# Reading an antibody interface with acyl carrier protein

The target is an acyl carrier protein from Rhodospirillales: MHTLKRLMNVFSTVLEIDDETTIKNLEYNTIPKWDSVGHMQLIAAIETEFDILMETEQIIDMNCFDMACSILGDHGIDNITRK

The starting binder is an antibody Fv: VH: EVQLQQSGPELVKPGASVKMSCKASGYTITDYLMHWVKQKPGQGLEWIGYIDPKNGNTKYNEKFKGKATLTSDKSSSTAYMELSSLTSEDSAVYYCARRSSRRYWGQGTLVTVSA VL: DIVMTQSPATLSVTPGDRVSLSCRASQSITSSFHWYRQKSHESPRLLIKYASILESGIPSRFSGSGSGSDFTLSINSVEPEDVGVYYCQNSLDGIMTFGSGTKLEIK

Backbone model:
């Protein structure tokens, strides 16, 4: 399964949103499900899915889907942009 | 405090190989990728590749495949780069860098290839 | 492959000037974009991460903007210590791709 799709599935599952365009445009704390509790659930799910451990600064900085993609790159996760 | 201490300058002949080191301290080396970057005198920065010290996995810039070999030793917290078949085009400063939110860099290793 | 195009190549300024440095990616890189400054005989130093987040310890006169493919570093009031070469960097997909640099000089 492609990395982008894996990350999209994590967001979809944790935030209970099926529409990918909505997920791509979503920001932390702009919907009820993505509050501080939902955020930590999302972080934990990403860490499990990709076998990574996010730094505190990365947890704070991850406020949207694009930032999650950028942070995965810092951990050596590739194929985010399908080739 | 996180530090990346690189090995000293190297003066080498064309056709030889050189192996340089990057010793990490202040963190667990297996937690982060180690990147390597080339900078020729008066020129820009060029990415060589990375190694994941946790498992030994590497990724190379295509330009450096066959030129550079990245390895690491978990027990000594040290990453290594070997450059082979040296030419004058390989004369440069080589940096190691830990890629994370803080982007730590070593001080660089100067390699001079001279007949 | 993603190409990072920086402009201008050299920028000569007077202390106190407001300046902007430009970097363009050949395709969208999301926020996987960073700015570094390299002073003479030193390793590069991170200034701005993820396009707009100021690194700890960097003066507030530095700021970054942009997203996708078009990025700007701004210095509100240049100081003599800001002399150096500024590099933009793409980090998408676990790689590092640098621009060619902008040299900042004091007139």
């Amino acid at each position: 399964m492609h990395t982008l799709k894996r990350l999209m599935n994590v967001f979809s599952t944790v935030l209970e949103i099926d529409d990918e365009t909505t997920i791509k445009n979503l920001e932390y704390n702009t919907i009820p499900k993505w509050d501080s509790v939902g955020h930590m659930q999302l972080i934990a799910a990403i860490e499990t899915e990709f076998d990574i451990l996010m730094e505190t600064e990365q947890i704070i900085d991850m406020n949207c889907f694009d930032m999650a993609c950028s942070i995965l790159g810092d951990h050596g996760i590739d194929n985010i942009t399908r080739k | 405090e996180v530090q990346l201490q690189q090995s000293g300058p190297e003066l080498v002949k064309p056709g030889a190989s050189v192996k340089m080191s990057c010793k990490a301290s202040g963190y667990t080396i297996t937690d982060y990728l180690m990147h390597w970057v080339k900078q020729k005198p008066g020129q820009g920065l060029e990415w060589i590749g990375y190694i994941d010290p946790k498992n030994g996995n590497t990724k190379y810039n295509e330009k450096f495949k066959g030129k550079a070999t990245l390895t690491s030793d978990k027990s000594s917290s040290t990453a290594y780069m070997e450059l082979s078949s040296l030419t004058s085009e390989d004369s440069a400063v080589y940096y190691c860098a830990r890629r994370s939110s803080r982007r730590y860099w070593g001080q660089g290793t100067l390699v001079t290839v001279s007949a | 492959d993603i190409v990072m195009t920086q402009s201008p190549a050299t920028l000569s300024v007077t202390p106190g000037d407001r300046v902007s440095l430009s970097c363009r990616a050949s395709q969208s890189i999301t926020s996987s974009f960073h700015w570094y400054r390299q002073k003479s005989h030193e390793s590069p130093r991170l200034l701005i991460k993820y396009a707009s987040i100021l690194e700890s310890g960097i003066p507030s006169r530095f700021s970054g903007s942009g997203s996708g493919s078009d990025f700007t570093l701004s210095i509100n009031s240049v100081e003599p210590e800001d002399v150096g070469v500024y590099y933009c960097q793409n980090s998408l997909d676990g790689i590092m791709t640098f621009g060619s640099g902008t040299k900042l000089e004091i007139k």

Binder residues are marked HC (heavy chain) or LC (light chain), and unmarked residues belong to the target. Numbering runs sequentially along each chain.

The site spans helices and loops rich in acidic residues, including Glu55, Glu57, Asp61, Asp74 and Asp78. Among them lies a helical stretch carrying Met67, Cys69 and Ser70.

Each variant is compared with the reference, the best design so far. All structures, gains, losses and ties described here are computational estimates, not measurements.

## 1. HC Ser101Asn and LC Tyr50Ile

Problem: Consider HC Ser101Asn with LC Tyr50Ile. Does the pair raise, lower or preserve binding?

Solution: It lowers predicted binding sharply. In the starting design, HC Ser101 hydrogen-bonds to Glu55 and Glu57, while LC Tyr50 rests against Met67 and Ser70 and hydrogen-bonds to Asp74. The variant cannot be placed reliably. Isoleucine lacks the ring and hydroxyl, and asparagine may crowd the serine's space, so either could be responsible. The start remains the reference.

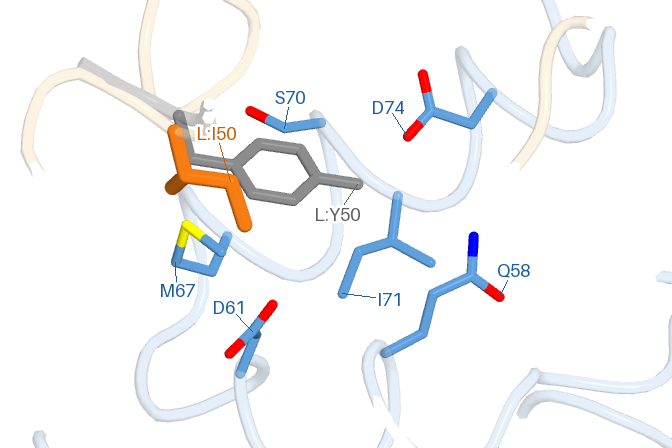
LC Tyr50Ile laid onto the earlier pose near Met67, Ser70 and Asp74, with the old side chain gray, the new one orange and target residues blue. Only one of the repeated predictions is pictured each time, with dashes for its possible hydrogen bonds; some don't hold up in repeat predictions, and the text doesn't count them.

## 2. HC Ser100Arg

Problem: What is the verdict on HC Ser100Arg: tighter, looser or the same?

Solution: Tighter, by prediction. The serine only grazes Glu55, whereas arginine lies along Glu55, Gln58, Asp74 and His75 and hydrogen-bonds to His75. Its reach and positive charge plausibly suit this acidic patch, although HC Leu33 loses its packing against His75. This variant becomes the reference.

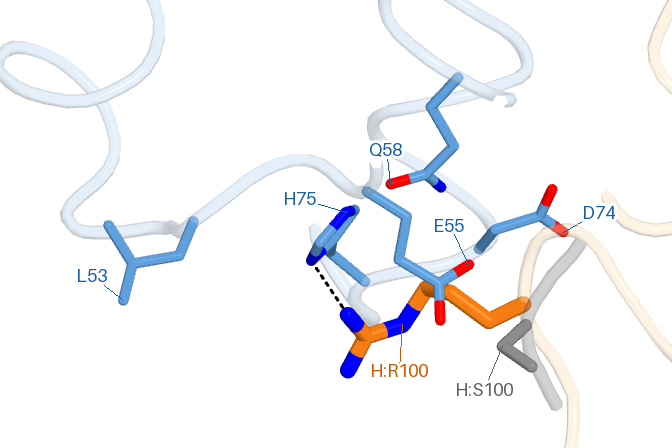
HC Ser100Arg beside Glu55, Gln58, Asp74 and His75.

## 3. HC Arg99Glu and HC Arg100Ser

Problem: Is the variant with HC Arg99Glu and HC Arg100Ser a stronger binder than the reference?

Solution: No, it is predicted to be far weaker and is dropped. HC Arg99 forms a salt bridge with Asp74 and a hydrogen bond to the Gly73 backbone. Glutamate could repel Asp74, while the other substitution undoes the previous gain. No dependable pose emerges to confirm either explanation.

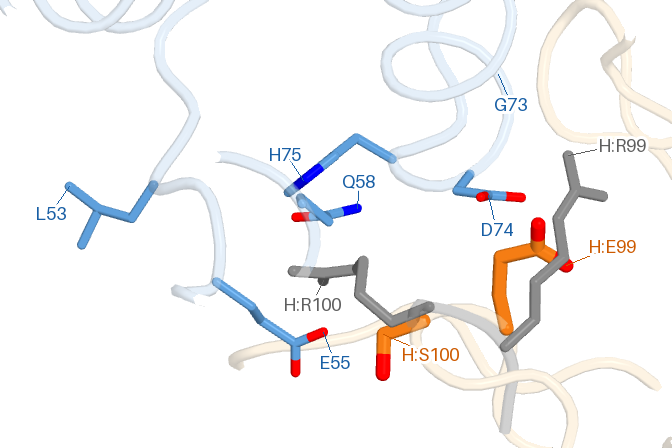
HC Arg99Glu and HC Arg100Ser laid onto the earlier pose near Glu55, Gly73, Asp74 and His75.

## 4. HC Asp31Asn and HC Arg100Ser

Problem: With HC Asp31Asn and HC Arg100Ser, would you expect a stronger or weaker binder?

Solution: Much weaker, in the model. Neither side chain at HC position 31 holds a steady target contact. At HC position 100, serine trades arginine's broad packing and His75 hydrogen bond for a faint touch on Glu55, which looks like the larger cost here. The reference stands.

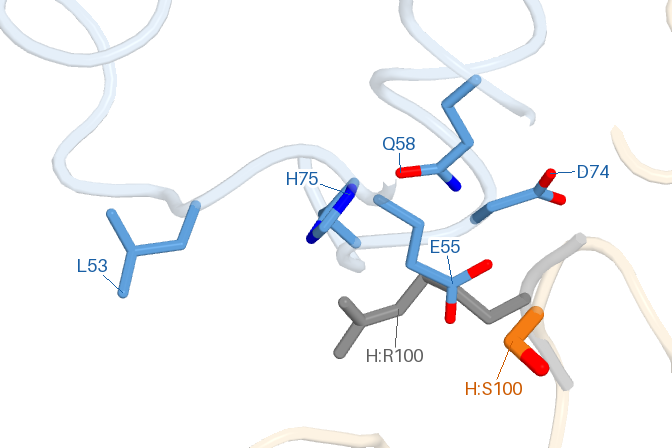
HC Arg100Ser with Glu55, Gln58, Asp74 and His75.

## 5. HC Leu33Gln and HC Arg99Asn

Problem: Take HC Leu33Gln with HC Arg99Asn. Does binding rise, fall or hold?

Solution: Predicted binding falls steeply, so neither is kept. In the reference, HC Leu33 brushes His75 and Gly76, and HC Arg99 engages Gly73 and Asp74. Neutral asparagine cannot form the salt bridge, and glutamine makes a nonpolar spot polar. The variant's pose is uncertain, and the two effects cannot be separated.

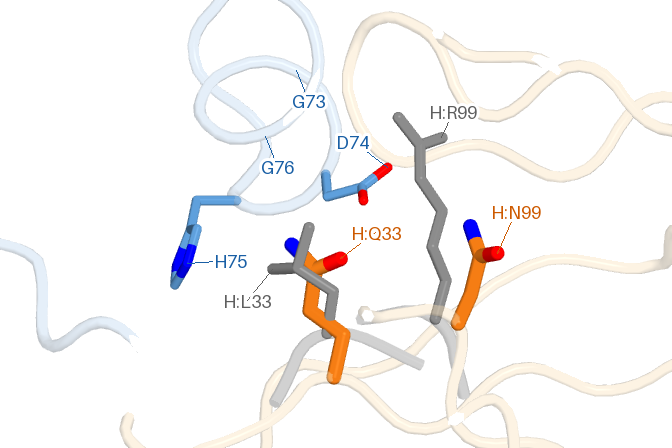
HC Leu33Gln and HC Arg99Asn near Gly73, Asp74, His75 and Gly76.

## 6. HC Arg99Gly and LC Asp93Asn

Problem: Give a verdict on HC Arg99Gly with LC Asp93Asn: tighter, looser or unchanged?

Solution: Far looser, as computed. Glycine gives up Gly73 and Asp74 and may make the loop more flexible. LC Asn93 keeps the backbone hydrogen bonds to Asn79 and Ile80 but loses Asp78 and Thr81.

HC Ser101 also lets go of Glu55 and Glu57. New salt bridges from HC Arg100, HC Arg102 and HC Arg103 apparently fail to compensate, and the reference is retained.

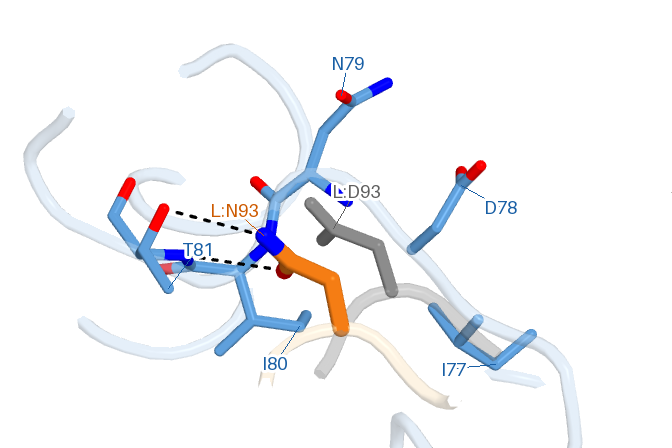
LC Asp93Asn beside Asp78, Asn79, Ile80 and Thr81.

## 7. HC Tyr50Gln and LC Tyr50Asn

Problem: Do HC Tyr50Gln and LC Tyr50Asn make a stronger binder than the reference?

Solution: No, the prediction is far weaker, and both are discarded. HC Tyr50 only skims Gly76, but LC Tyr50 sits against Met67, Ser70 and Asp74 and hydrogen-bonds to the last. Losing the light-chain ring is the likelier cause, though it is not tested alone and the variant has no trustworthy pose.

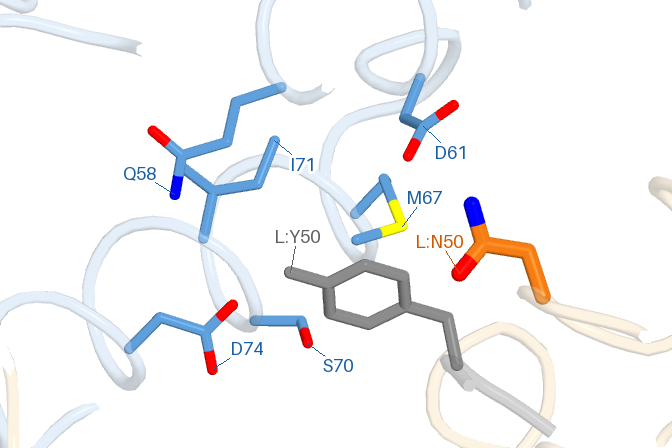
LC Tyr50Asn near Met67, Ser70 and Asp74.

## 8. HC Arg98Met and LC Thr30Ser

Problem: If HC Arg98Met and LC Thr30Ser are made, is the result stronger or weaker?

Solution: Much weaker, by prediction. HC Arg98 has only marginal contact with Glu55, while LC Thr30 leans on Asp66 and hydrogen-bonds to Ser70. The substitutions remove a positive charge and a methyl group. Those modest contacts do not readily explain so large a loss, and the variant has no clear placement. The reference stays.

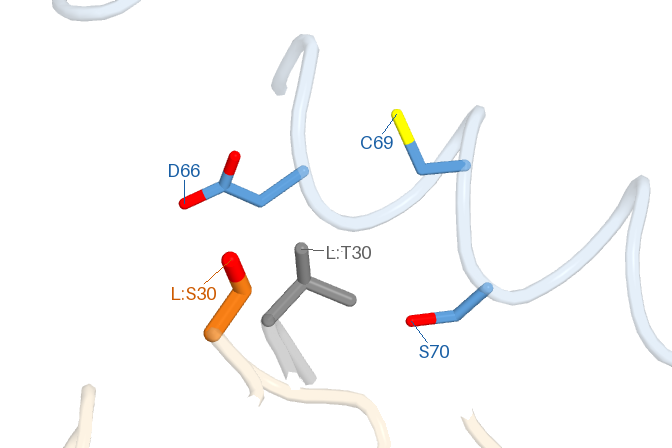
LC Thr30Ser beside Asp66, Cys69 and Ser70.

## 9. HC Tyr32Phe and HC Arg98Tyr

Problem: Consider HC Tyr32Phe with HC Arg98Tyr. Is binding raised, lowered or preserved?

Solution: Modelled binding is greatly lowered, and the pair is set aside. HC Tyr32 rests on Glu55 and hydrogen-bonds to it, with HC Arg98 close by. Removing both the hydroxyl and the neighboring charge may leave that carboxylate poorly partnered, though there is no reliable pose to inspect.

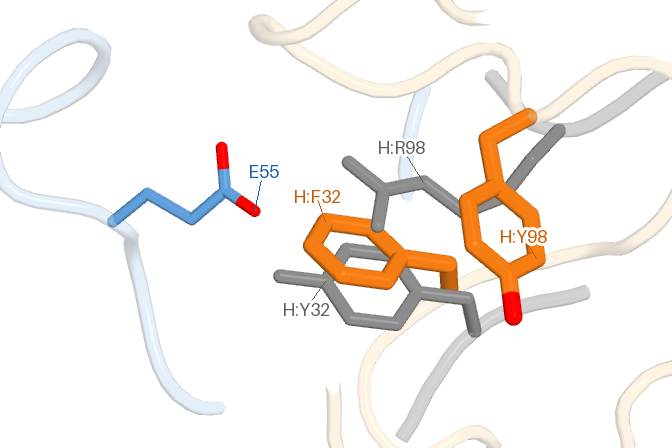
HC Tyr32Phe and HC Arg98Tyr with Glu55.

## 10. HC Arg100Ser and LC Leu92Lys

Problem: How do you call HC Arg100Ser with LC Leu92Lys: tighter, looser or the same?

Solution: Far looser, in the prediction. The arginine spanning Glu55, Gln58, Asp74 and His75 is gone, and LC Leu92, which nestles against Ile80 and Thr81, becomes charged. Lysine may suit that partly nonpolar surface poorly, but the pose is unresolved and either substitution could contribute. Neither is carried forward.

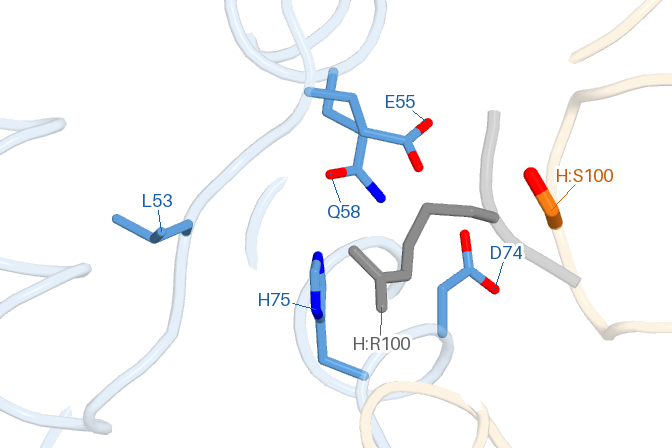
HC Arg100Ser near Glu55, Gln58, Asp74 and His75.

## 11. LC Lys49His and LC Asp93Tyr

Problem: Does the variant with LC Lys49His and LC Asp93Tyr bind more strongly than the reference?

Solution: No, it is computed to be much weaker. LC Lys49, a framework residue, forms salt bridges with Glu57 and Asp61, whereas the shorter, mostly neutral histidine makes no lasting contact. LC Tyr93 leaves the Asp78 to Thr81 stretch for His75, Gly76 and the Asp74 backbone.

The pose shifts. LC Ser32 gains a hydrogen bond to Asp74, but the heavy chain loses bonds to Glu55, Gly73 and Asp78. The reference is unchanged.

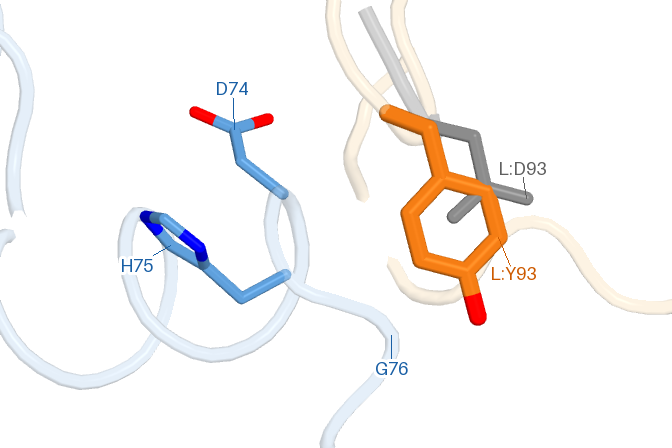
LC Asp93Tyr near Asp74, His75 and Gly76, with the old binder laid onto the new pose.

## 12. HC Arg99Pro and LC Thr30Ile

Problem: Would HC Arg99Pro with LC Thr30Ile give a stronger or weaker binder?

Solution: Stronger, by prediction, making this the new reference. Proline surrenders the bonds to Gly73 and Asp74. LC Ile30 loses the Ser70 hydrogen bond but fits against Cys69 as well as Asp66.

Elsewhere, HC Arg98 gains a salt bridge with Glu55 and LC Gly94 a backbone hydrogen bond with Gly73, while some light-chain contacts with Ser70, Asp74 and Thr81 fade. Proline may stiffen the loop usefully, and isoleucine may improve nonpolar packing, but neither can be credited alone.

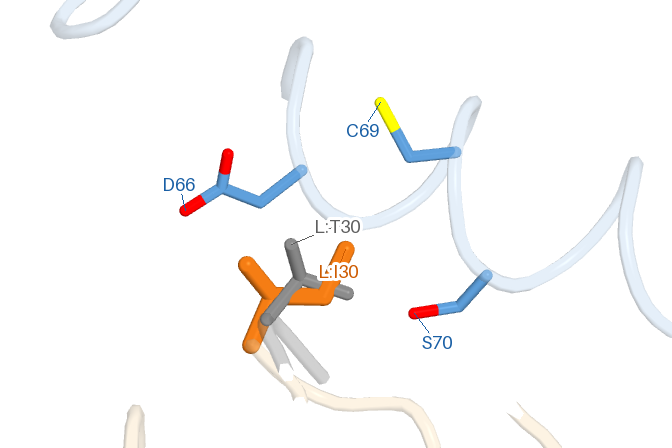
LC Thr30Ile beside Asp66, Cys69 and Ser70.

## 13. HC Arg98His and HC Arg102Leu

Problem: Take HC Arg98His with HC Arg102Leu. Do they raise, lower or preserve binding?

Solution: They lower predicted binding severely and are not kept. HC Arg98 now pairs with Glu55, while HC Arg102 just reaches Glu57. The variant finds no convincing pose. Losing the salt bridge is a plausible cause, as is carrying less positive charge toward an acidic surface.

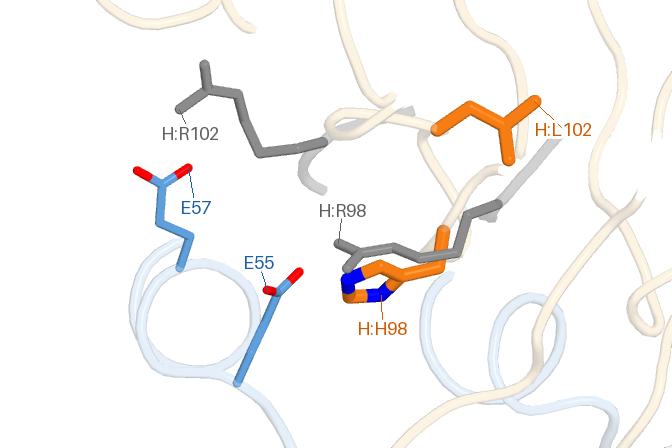
HC Arg98His and HC Arg102Leu with Glu55 and Glu57.

## 14. LC Ser31Thr and LC Ile53Phe

Problem: Judge LC Ser31Thr with LC Ile53Phe: tighter, looser or the same?

Solution: Looser, as modelled. LC Thr31 turns a light touch on Ser70 into a hydrogen bond, and LC Phe53 adds Met67 to the existing Asp61 contact. However, HC Ser101 loses a hydrogen bond to Glu55, which may outweigh those local gains. The reference holds.

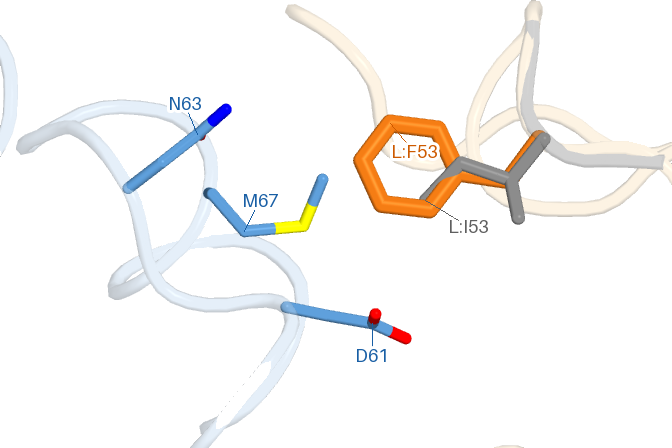
LC Ile53Phe near Asp61, Asn63 and Met67.

## 15. HC Asp31Asn

Problem: Is the HC Asp31Asn variant a stronger binder than the reference?

Solution: No, it is predicted to be about equivalent, and the reference stays. Neither side chain engages the target steadily. This supports HC Arg100Ser as the main cost in variant 4, although the surrounding design has since changed.

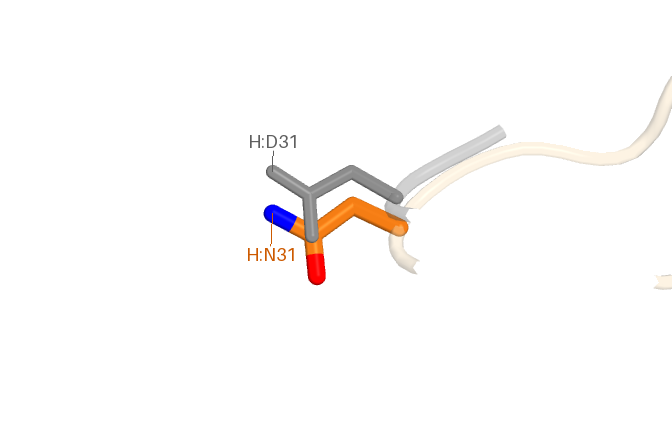
HC Asp31Asn, with no target residue close enough to draw.

## 16. HC Ser101Pro

Problem: If HC Ser101Pro is made, would you call the binder stronger or weaker?

Solution: Far weaker, by computation. Serine hydrogen-bonds to Glu55 through both backbone and side chain, and touches Glu57. Proline still rests on Glu55 but has neither an amide hydrogen nor a hydroxyl to donate, which likely explains the loss. The HC Arg98 salt bridge and HC Arg100 packing at Glu55 also disappear, though LC Lys49 gains a bridge to Asp61. Serine stays.

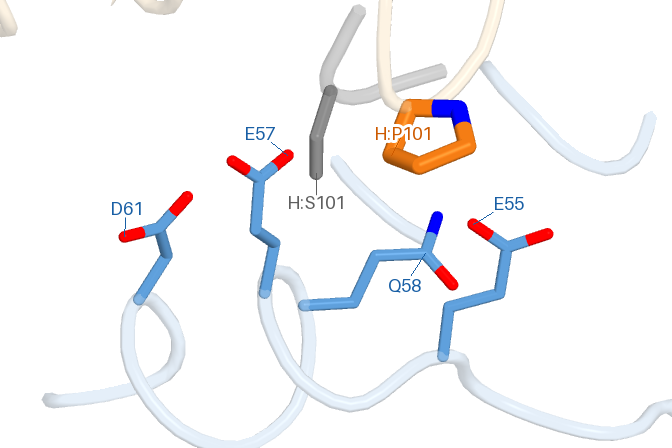
HC Ser101Pro beside Glu55, Glu57, Gln58 and Asp61.

## 17. HC Lys59Asn and LC Ile53Tyr

Problem: Consider HC Lys59Asn with LC Ile53Tyr. Does binding rise, fall or hold?

Solution: Predicted binding falls, so both are dropped. Asparagine forfeits the lysine's salt bridge with Asp78. LC Tyr53 keeps Asp61, reaches Met67 and hydrogen-bonds to Asn63, and HC Arg102 gains a bridge to Glu57. The lost Asp78 pairing may dominate, or an aromatic ring may fit LC position 53 less well than its contacts suggest.

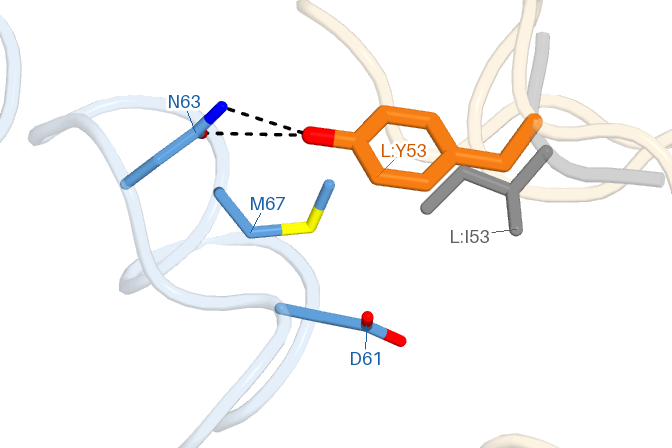
LC Ile53Tyr near Asp61, Asn63 and Met67.

## 18. HC Arg100Ser and LC Ile53Lys

Problem: What is the verdict on HC Arg100Ser with LC Ile53Lys: tighter, looser or the same?

Solution: Tighter, by prediction, and this becomes the reference. LC Lys53 keeps the packing against Asp61 and adds a salt bridge to it. HC Ser100 exchanges arginine's contacts with Glu55, Asp74 and His75 for a hydrogen bond to Gln58, and HC Lys54 gains one to the Asp51 backbone.

Serine may be easier to accommodate now that HC Pro99 is its neighbor, or the new charge pair may outweigh its cost. This variant cannot distinguish the two.

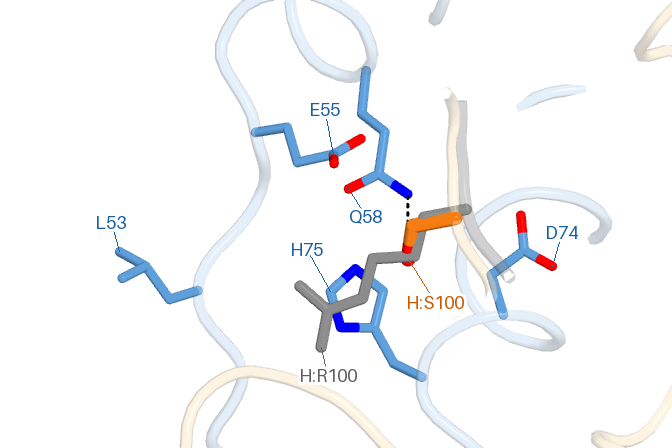
HC Arg100Ser beside Glu55, Gln58, Asp74 and His75.

## What this target wants

Variant 18 is the best design overall, with far better predicted binding than the start. It differs from the start by HC Arg99Pro, LC Thr30Ile and LC Ile53Lys.

Its sequence is: VH: EVQLQQSGPELVKPGASVKMSCKASGYTITDYLMHWVKQKPGQGLEWIGYIDPKNGNTKYNEKFKGKATLTSDKSSSTAYMELSSLTSEDSAVYYCARPSSRRYWGQGTLVTVSA VL: DIVMTQSPATLSVTPGDRVSLSCRASQSIISSFHWYRQKSHESPRLLIKYASKLESGIPSRFSGSGSGSDFTLSINSVEPEDVGVYYCQNSLDGIMTFGSGTKLEIK

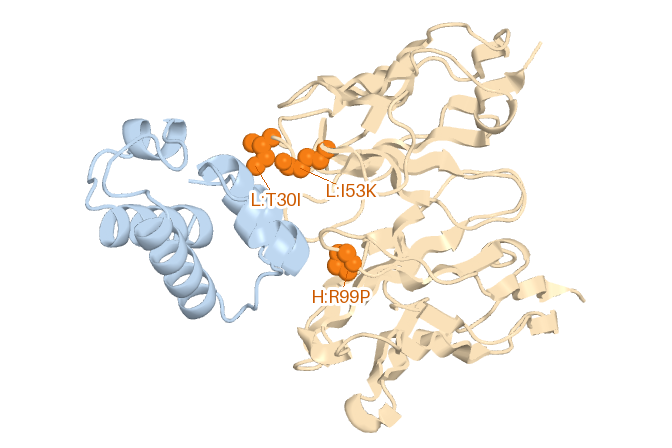
The whole final complex, with the target pale blue, the binder pale orange and side chains that differ from the start as orange spheres.

The predictions favor positive side chains placed opposite particular acids. HC Arg98 meets Glu55, HC Arg103 meets Asp74, HC Lys54 meets Asp51 and HC Lys59 meets Asp78, while LC Lys49 and LC Lys53 take Glu57 and Asp61. Extra charge is not always needed: the best design has proline and serine at HC positions 99 and 100, where the preference appears to depend on context.

They also favor hydrogen-bond donors around Glu55, supplied by HC Tyr32 and especially HC Ser101. Along the helix from Asp66 to Asp74, the preferred design uses nonpolar LC Ile30, small polar LC Ser32, the ring and hydroxyl of LC Tyr50 and the backbone of LC Gly94. Nonpolar LC Leu92 and compact, polar LC Asp93 hold the loop from Asp78 to Thr81.

The clearest thing to avoid is proline at HC position 101. Paired substitutions also argue, less directly, against replacing HC Arg98 or LC Tyr50, removing the lysines that form salt bridges, and placing aromatic rings at LC positions 53 or 93.